The target was the Tat pathway signal sequence, a bacterial protein domain.

Target sequence: MSRAPFTRRTLLLAGALLATGSQAAPARLDRAQSQRFRDWMTLLIHAQIERGPTPRWTHRDCAGLVRFAVAESLREHDLAWRRANGLLGMRLPADLDTGSTQPLRHAWRRADGTRDAFVGALELVQENTRPVARQLTQAVAGDLLFYDFGDEQHLMVWMGRYIAYHTGRIEAHDNGLRAVRADQLLGWKDTRWRPSDDNPNFSGVHRLAFLA

The binder was a 93-residue minibinder, and the running best began as this starting design: MSEKMRKLLKNLREAIEELIKELENEGKKSFADDLKFLLSRLKKLEEKGDEEGTVKEIKSVIRQIIAYAREQLGDSSENITKVIARAKALLVN

In silico complex, binder last:
Amino acid sequence: MSRAPFTRRTLLLAGALLATGSQAAPARLDRAQSQRFRDWMTLLIHAQIERGPTPRWTHRDCAGLVRFAVAESLREHDLAWRRANGLLGMRLPADLDTGSTQPLRHAWRRADGTRDAFVGALELVQENTRPVARQLTQAVAGDLLFYDFGDEQHLMVWMGRYIAYHTGRIEAHDNGLRAVRADQLLGWKDTRWRPSDDNPNFSGVHRLAFLA
Amino acid sequence: MSEKMRKLLKNLREAIEELIKELENEGKKSFADDLKFLLSRLKKLEEKGDEEGTVKEIKSVIRQIIAYAREQLGDSSENITKVIARAKALLVN
Repeated sequence: MSRAPFTRRTLLLAGALLATGSQAAPARLDRAQSQRFRDWMTLLIHAQIERGPTPRWTHRDCAGLVRFAVAESLREHDLAWRRANGLLGMRLPADLDTGSTQPLRHAWRRADGTRDAFVGALELVQENTRPVARQLTQAVAGDLLFYDFGDEQHLMVWMGRYIAYHTGRIEAHDNGLRAVRADQLLGWKDTRWRPSDDNPNFSGVHRLAFLA
Repeated sequence: MSEKMRKLLKNLREAIEELIKELENEGKKSFADDLKFLLSRLKKLEEKGDEEGTVKEIKSVIRQIIAYAREQLGDSSENITKVIARAKALLVN
């Protein structure tokens, strides 16, 4: 008579293999395309910080910055676009493969299963990212720092050497864009914004689901 | 869905078809193909008509159409402007 622990362990191993084989991945960029995307995203966000928000960006808030940067990274970067964005003569990343980007462009997943050009911060994270870690040491450029305060949410972008975000406020002499170092943010007196394990408002580092 | 919405959808589809022809004549095949995909999606949803959630899904496709059209802002085409205007008319209802 076979013992239940042995039989149960054998079934669990078989079940784990079957479960692994049943997971169909959504459309994703491969490793090389993902790195090109990260290079574009950080270049474009950096340009918004240095030169101010482009007129093509209409939703001036934390999620709007992310939606804009993703859409601009996934499009073709032809000469007309480069001229309009002040990027002629600059060394730029290679463009992404259009076959890989087409299903991702302006196609944010919503909780109801539809695809839309617009999502708010909560649905952006819940439906379009995977969790990576709660520690910044695991973040790579283009990853998102997500804060959930219950009634409101906030997103910041890990740029590799700094953190970029939009405050959601625009004033006569303040376009709302921010660039801060991680050590500066960790040292803020207002601890609600600390990207660390001991902050209950910090959900963690999240990666766009289409990235490798 | 209402008769007014069906008429507005027809007007939008006709503007998209004109824009697709213009884009193909200009050699902008990738953008034209994206609009053909969205137009096909829109037509399929219109056939569903009164099913629950169809209007919401139509409006999501319309927002995608606007997003694609706005990527061409440097090309001040009358047809691009027309598509955006007709798409926005559907979103106010």

Every structure here was a computer model, and every effect on binding was predicted by scoring those modelled interfaces; nothing was measured.

The first mutant combined three swaps: serine 30 to histidine, arginine 63 to glutamine and glutamate 71 to proline. In the starting design, Ser30 on the binder's second helix only grazed the target's Glu76. On the third helix, Arg63 formed a salt bridge with the target's Asp116, and Glu71 paired with the target's Arg105 while also hydrogen-bonding His106. The mutant ranked worse than the starting design, which remained the running best. The model gave no dependable placement for the new side chains. Two charged residues with opposite-charge partners had gone, which may have contributed, but the three swaps cannot be separated.

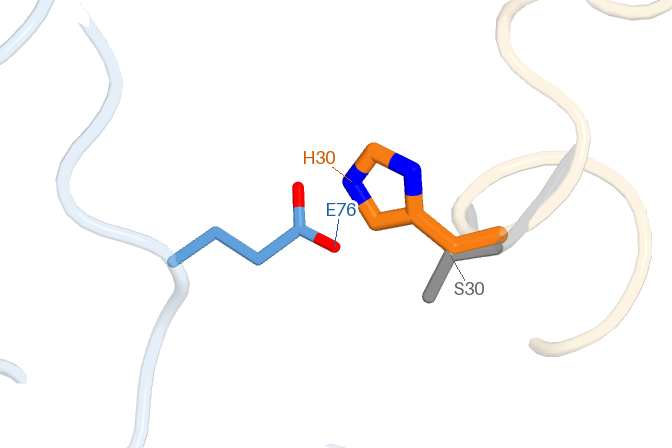
Serine 30 to histidine beside the target's Glu76, laid onto the earlier design's pose, with the old side chain gray, the new one orange and the target blue. In every panel, a dashed line is a polar contact in that particular model; a bond that most other predictions lack is treated as absent in the text.

Next came aspartate 34 to arginine. Asp34, on the second helix, hydrogen-bonded the target's Gln102 and formed a salt bridge with its Arg105. The swap was expected to hurt binding, and Asp34 was kept. No reliable pose came out for Arg34, so its contacts are unknown. A likely reason is charge: arginine would put a positive group where the target already has one.

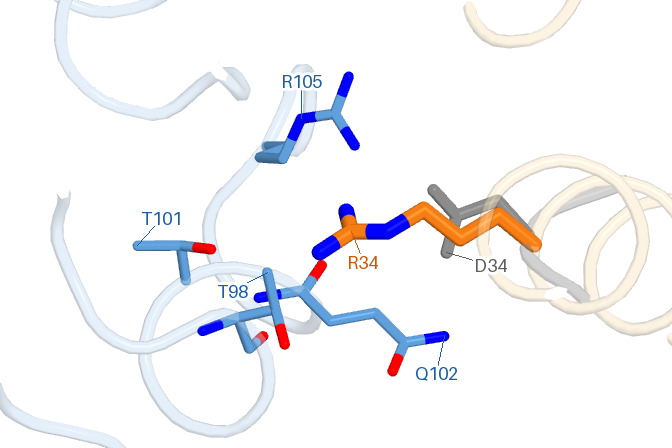
Aspartate 34 to arginine, laid onto the earlier design's pose, with the target's Thr98, Thr101, Gln102 and Arg105.

Serine 60 to asparagine was a small polar swap on the third helix, where Ser60 hydrogen-bonded the target's Asp116. It made a poorer predicted binder, so the serine stayed. The modelled interface was too uncertain to show what Asn60 did. Asparagine is also polar but larger, so limited room is one possible explanation.

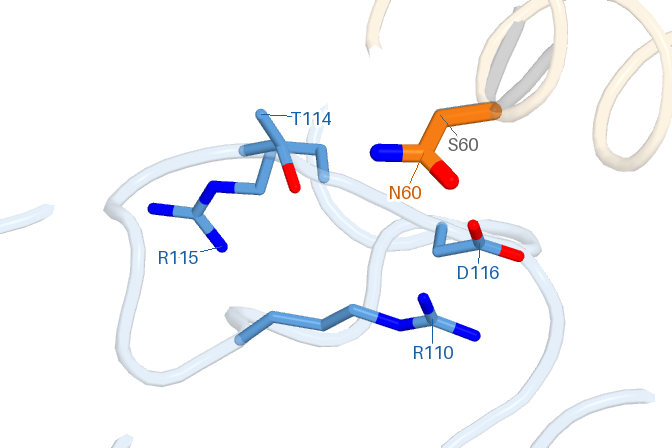
Serine 60 to asparagine, laid onto the earlier design's pose, with the target's Arg110, Thr114, Arg115 and Asp116.

Glutamate 71 to leucine was then tested by itself. Glu71 sat near the end of the third helix, joined to the target's Arg105 by a salt bridge and to His106 by a hydrogen bond, while its backbone hydrogen-bonded Arg75. Predicted affinity decreased, and the running best was unchanged. Leu71 had no trustworthy modelled position. Leucine carries no charge to pair with Arg105, which probably counted against it.

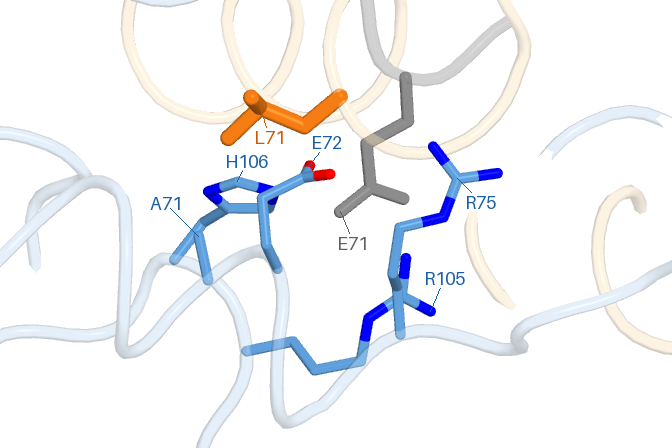
Glutamate 71 to leucine, laid onto the earlier design's pose, with the target's Ala71, Glu72, Arg75, Arg105 and His106.

The following mutant carried phenylalanine 37 to tyrosine, on the second helix. Phe37 had made no steady contact with the target. This mutant ranked better and became the running best, carrying Tyr37 forward. In the model, Tyr37 rested against the target's Gln102. Tyrosine keeps the aromatic ring but adds a polar hydroxyl, which may suit a polar neighbor such as glutamine.

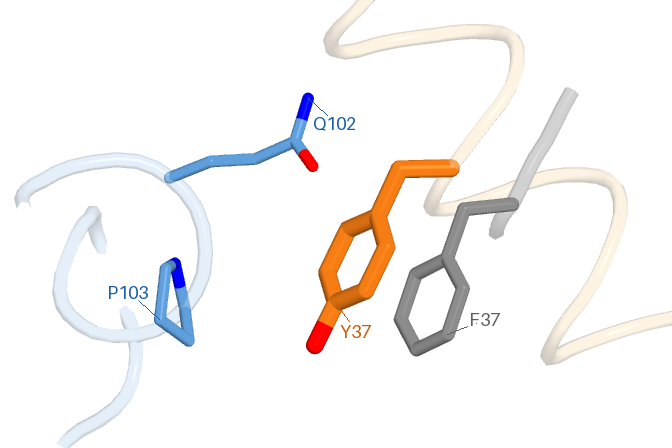
Phenylalanine 37 to tyrosine, with the target's Gln102 and Pro103.

On the same helix, arginine 41 to serine replaced a long, charged side chain with a short, neutral one. Arg41 had only brushed the target's Arg115. Predicted affinity decreased sharply, and the arginine was retained. Ser41 could not be placed with confidence. So slight a contact does not explain so large a loss.

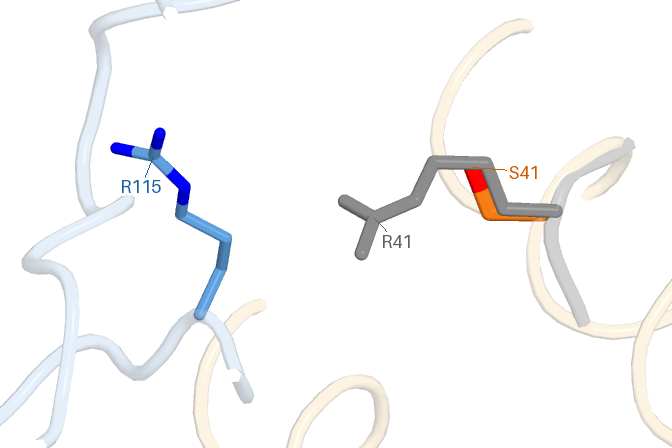
Arginine 41 to serine, laid onto the earlier design's pose, with the target's Arg115.

Position 71 came up again, this time as glutamate 71 to tyrosine. Glu71 still had its salt bridge to the target's Arg105 and its hydrogen bond to His106, though it also lay near the like-charged Glu72. The tyrosine mutant was a much poorer predicted binder and was not carried forward. No settled pose emerged for Tyr71. Like leucine, tyrosine lacks the negative charge that paired with Arg105, the simplest reading of the result.

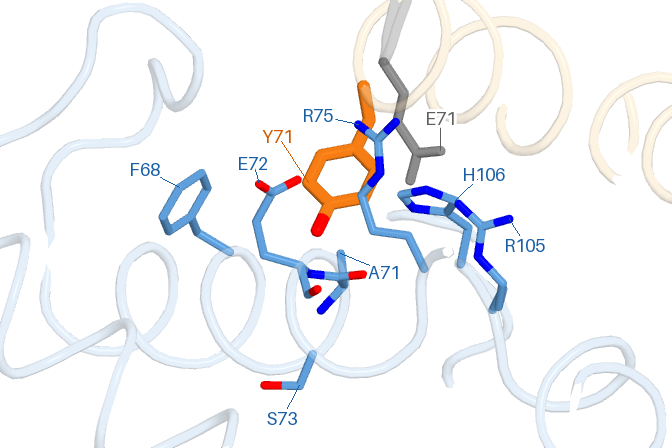
Glutamate 71 to tyrosine, laid onto the earlier design's pose, with the target's Phe68, Ala71, Glu72, Ser73, Arg75, Arg105 and His106.

Arginine 63 to lysine kept the positive charge on the third helix. Arg63 formed a salt bridge with the target's Asp116, with the target's Arg110 also close by. Even this conservative swap ranked far worse, leaving Arg63 in the running best. Where Lys63 would sit remained unclear in the model. Positive charge alone was evidently not enough in the predictions; arginine's larger, flatter charged group may matter.

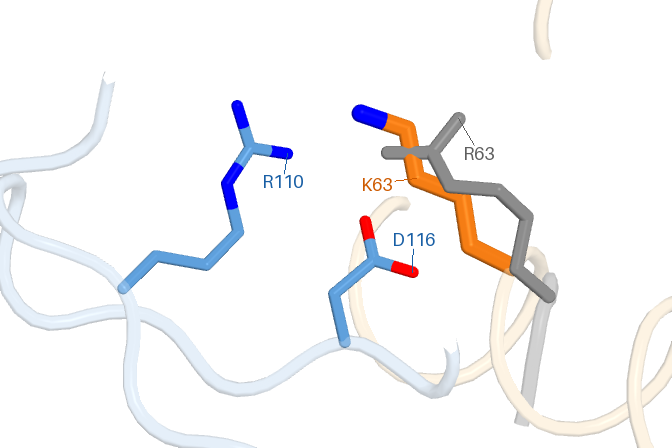
Arginine 63 to lysine, with the target's Arg110 and Asp116.

Tyrosine 68 to glutamine removed an aromatic ring from the third helix. Tyr68 had lain against the target's Arg105 and His106 and hydrogen-bonded the backbone of Arg105. The mutant was a far better predicted binder, and Gln68 joined Tyr37 in the running best. Gln68 itself made only light contact with Arg105 and His106. Elsewhere, the binder's Ser60 now hydrogen-bonded the backbone of the target's Arg115, while Gln64 touched Ala107 but lost its hydrogen bond to the backbone of His106. These mixed changes do not account for the size of the gain, though a bulky ring was evidently not needed here.

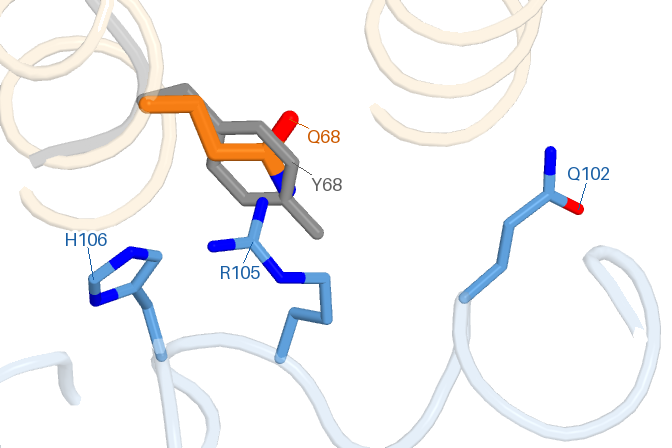
Tyrosine 68 to glutamine, with the target's Gln102, Arg105 and His106.

Three third-helix swaps were then made together: arginine 63 to methionine, glutamine 64 to threonine and alanine 67 to valine. Arg63 held its salt bridge to the target's Asp116, Gln64 contacted His106 and Ala107 and hydrogen-bonded the backbone of Arg115, and Ala67 nestled against His106. Together, the swaps were expected to hurt binding badly, and none was kept. The model was not sure enough of the interface to assign new contacts. Methionine cannot replace arginine's charge, a plausible contributor, but no single swap can be blamed.

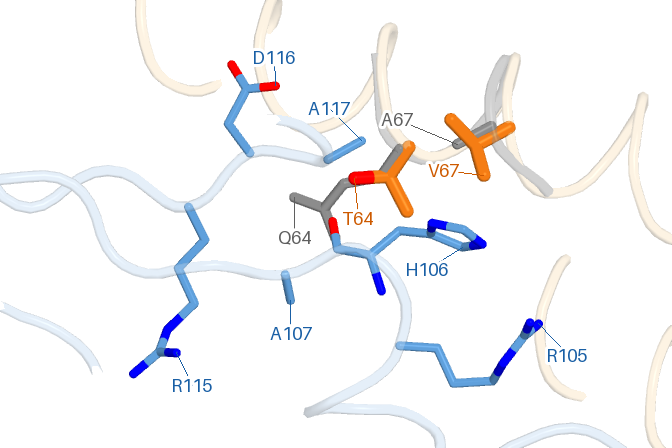
Glutamine 64 to threonine and alanine 67 to valine, laid onto the earlier design's pose, with the target's Arg105, His106, Ala107, Arg115, Asp116 and Ala117.

Serine 60 to aspartate added a negative charge where Ser60 hydrogen-bonded the backbone of the target's Arg115. This mutant ranked far worse, and the running best kept its serine. Asp60 found no steady partner and the binder shifted. Arg63 lost its salt bridge with Asp116, Gln64 its contact with His106, and the backbone of Asp33 its hydrogen bond to Gln102. Repulsion from the target's nearby Asp116 is a likely factor, and aspartate, like asparagine, is larger than serine.

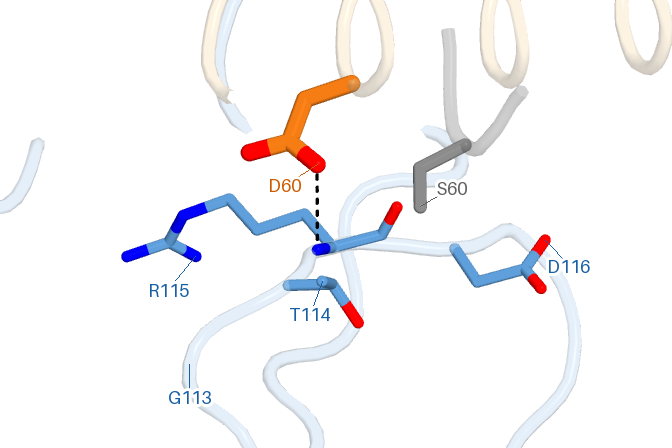
Serine 60 to aspartate, with the target's Gly113, Thr114, Arg115 and Asp116.

Serine 30 to lysine revisited the second helix, where Ser30 now hydrogen-bonded the target's Glu76. Predicted affinity was essentially unchanged, and the swap was not adopted. The binder took a different pose, with Lys30 against the target's His106 and Ala117 instead of Glu76. With the whole arrangement altered, the result says little about lysine at the original site.

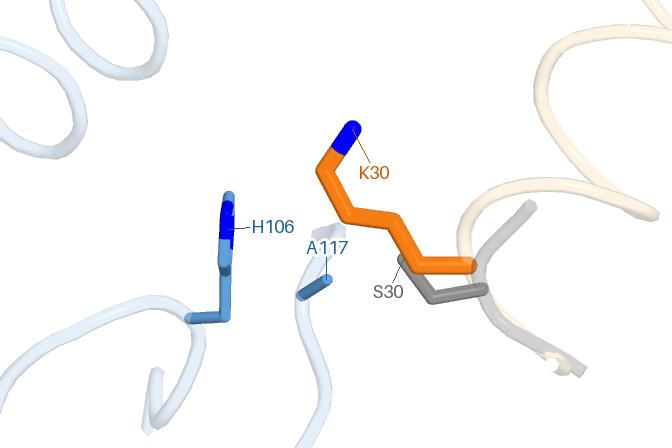
Serine 30 to lysine, with the old binder laid onto the new pose, and the target's His106 and Ala117.

Glutamate 71 to leucine was repeated, now alongside Tyr37 and Gln68. Glu71 again offered its salt bridge to the target's Arg105 and its hydrogen bond to His106. The mutant was a much poorer predicted binder, and Glu71 stayed in place. The binder adopted another pose, in which Leu71 leaned on the target's Arg56. As before, loss of the negative charge is the likeliest reason.

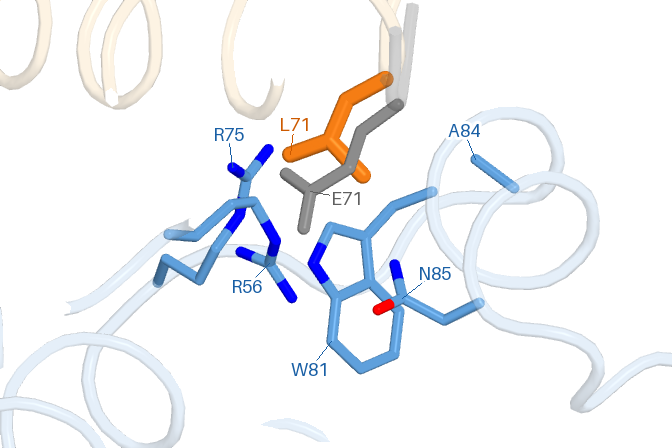
Glutamate 71 to leucine, with the old binder laid onto the new pose, and the target's Arg56, Arg75, Trp81, Ala84 and Asn85.

Lysine 28 to glutamine changed a loop residue that had no steady contact with the target. The mutant ranked better, so Gln28 entered the running best. Gln28 did little more than graze the target's Ala80. More changed around it: Ser30 gained a hydrogen bond to Asp78, and Leu73 settled against Ala80 and Ala84. The gain may owe more to those contacts than to glutamine itself.

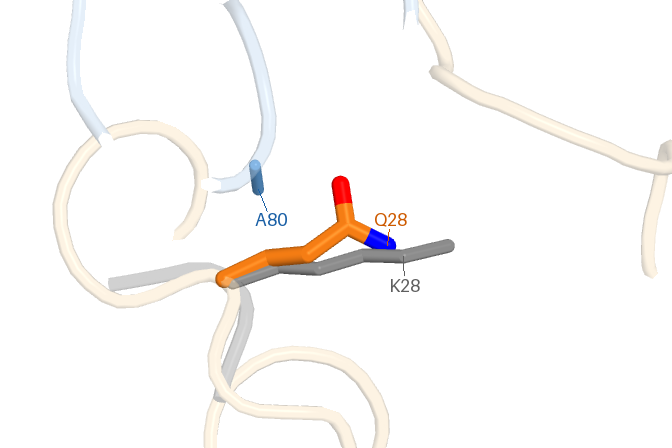
Lysine 28 to glutamine, with the old binder laid onto the new pose, and the target's Ala80.

Another triple mutant joined phenylalanine 31 to leucine, lysine 56 to arginine and glutamine 68 to threonine. Phe31, on the second helix, just reached the target's Arg75; on the third, Lys56 lay against Thr114 and Gln68 lightly touched Arg105 and His106. Predicted affinity increased, and all three swaps were carried forward. Leu31 and Thr68 kept their predecessors' faint contacts. Arg56 stayed against Thr114 and added a hydrogen bond to the backbone of Asp112, while the backbone of Ser30 gained one to Asp78. Arginine's greater capacity for hydrogen bonding may have helped, but the swaps were never tested apart.

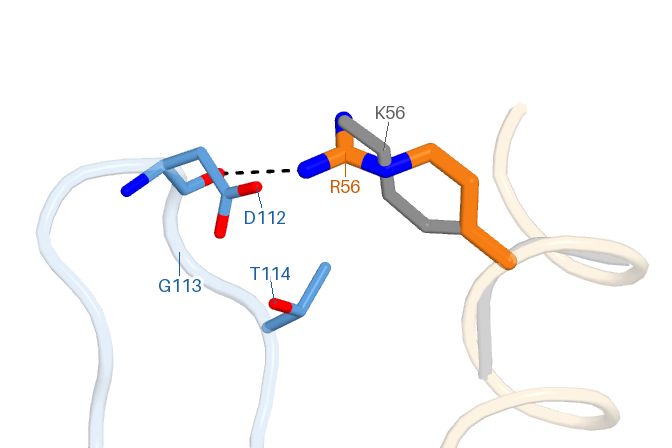
Lysine 56 to arginine, with the target's Asp112, Gly113 and Thr114.

Glutamine 64 to tyrosine put an aromatic ring on the third helix, where Gln64 had rested against the target's His106. The outcome was a large predicted loss, and Gln64 was retained. Tyr64 had no position the model could support. Tyrosine is much bulkier than glutamine, so crowding is a reasonable suspicion.

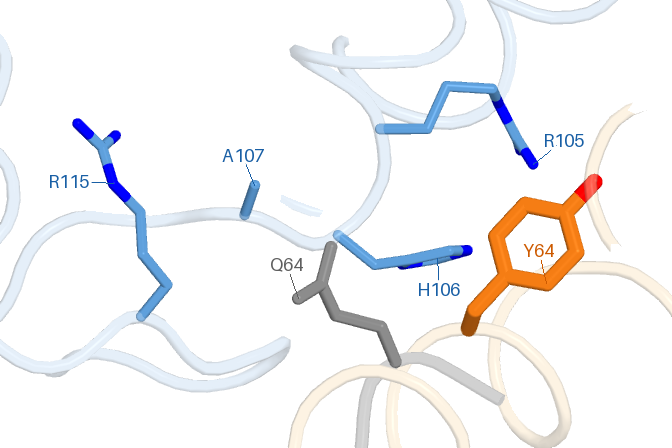
Glutamine 64 to tyrosine, laid onto the earlier design's pose, with the target's Arg105, His106, Ala107 and Arg115.

Glutamine 64 to glutamate tested the same position, and the same contact with His106, with a side chain of nearly equal size but negative charge. It ranked far worse and was set aside. The binder moved to a different pose, where Glu64 contacted the target's Arg56, Trp57 and Thr58 and hydrogen-bonded Thr58. Since size barely changed, the added charge is the likelier cause.

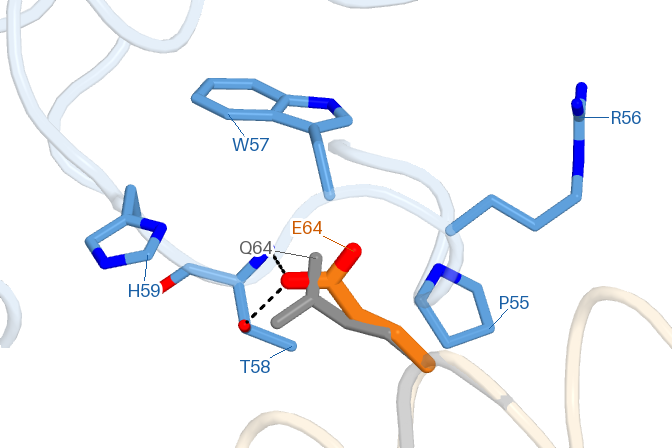
Glutamine 64 to glutamate, with the old binder laid onto the new pose, and the target's Pro55, Arg56, Trp57, Thr58 and His59.

The overall best was therefore the mutant with Tyr37, Gln28, Leu31, Arg56 and Thr68, which ranked far better than the starting design: MSEKMRKLLKNLREAIEELIKELENEGQKSLADDLKYLLSRLKKLEEKGDEEGTVREIKSVIRQIIATAREQLGDSSENITKVIARAKALLVN

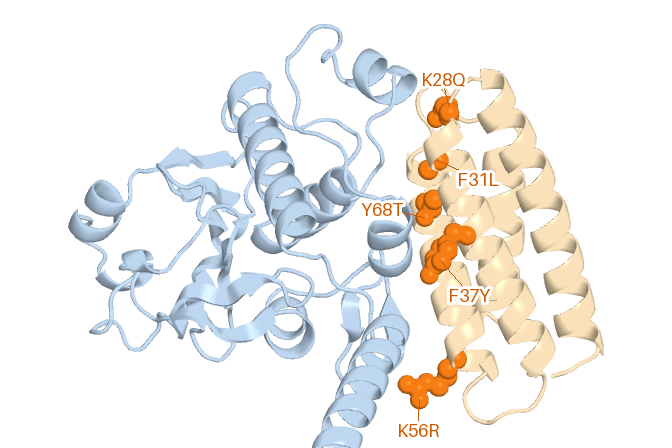
The whole final complex, with the target pale blue, the binder pale orange and the side chains that differ from the start as orange spheres.

For this target, the predictions favor a binder that matches its charges closely. Position 71 wants glutamate, facing the target's Arg105 and His106: leucine and tyrosine both failed there, and proline failed in company. Aspartate at 34 serves Arg105 and Gln102, and arginine is best avoided there. Position 63 favors arginine opposite Asp116; even lysine fell far short.

Between these charges, small or neutral polar side chains did best. Serine suits position 60, where asparagine and aspartate both lost ground, and glutamine suits 64, where tyrosine and glutamate did badly. Alanine at 67 fits against His106, though valine was tried only in a group. Tyrosine is favored over phenylalanine at 37, near Gln102 and Pro103, while position 68 does better without its tyrosine: glutamine helped clearly, and threonine was accepted as part of a group.

Around the edges, Leu73 covers the target's Ala80, Trp81 and Ala84 but was never varied. Arginine at 56 looks promising, though its gain was shared with other swaps. Arg41 is worth keeping even though its contacts do not show why. The predictions warn most clearly against removing a paired charge, or adding a negative one near Asp116.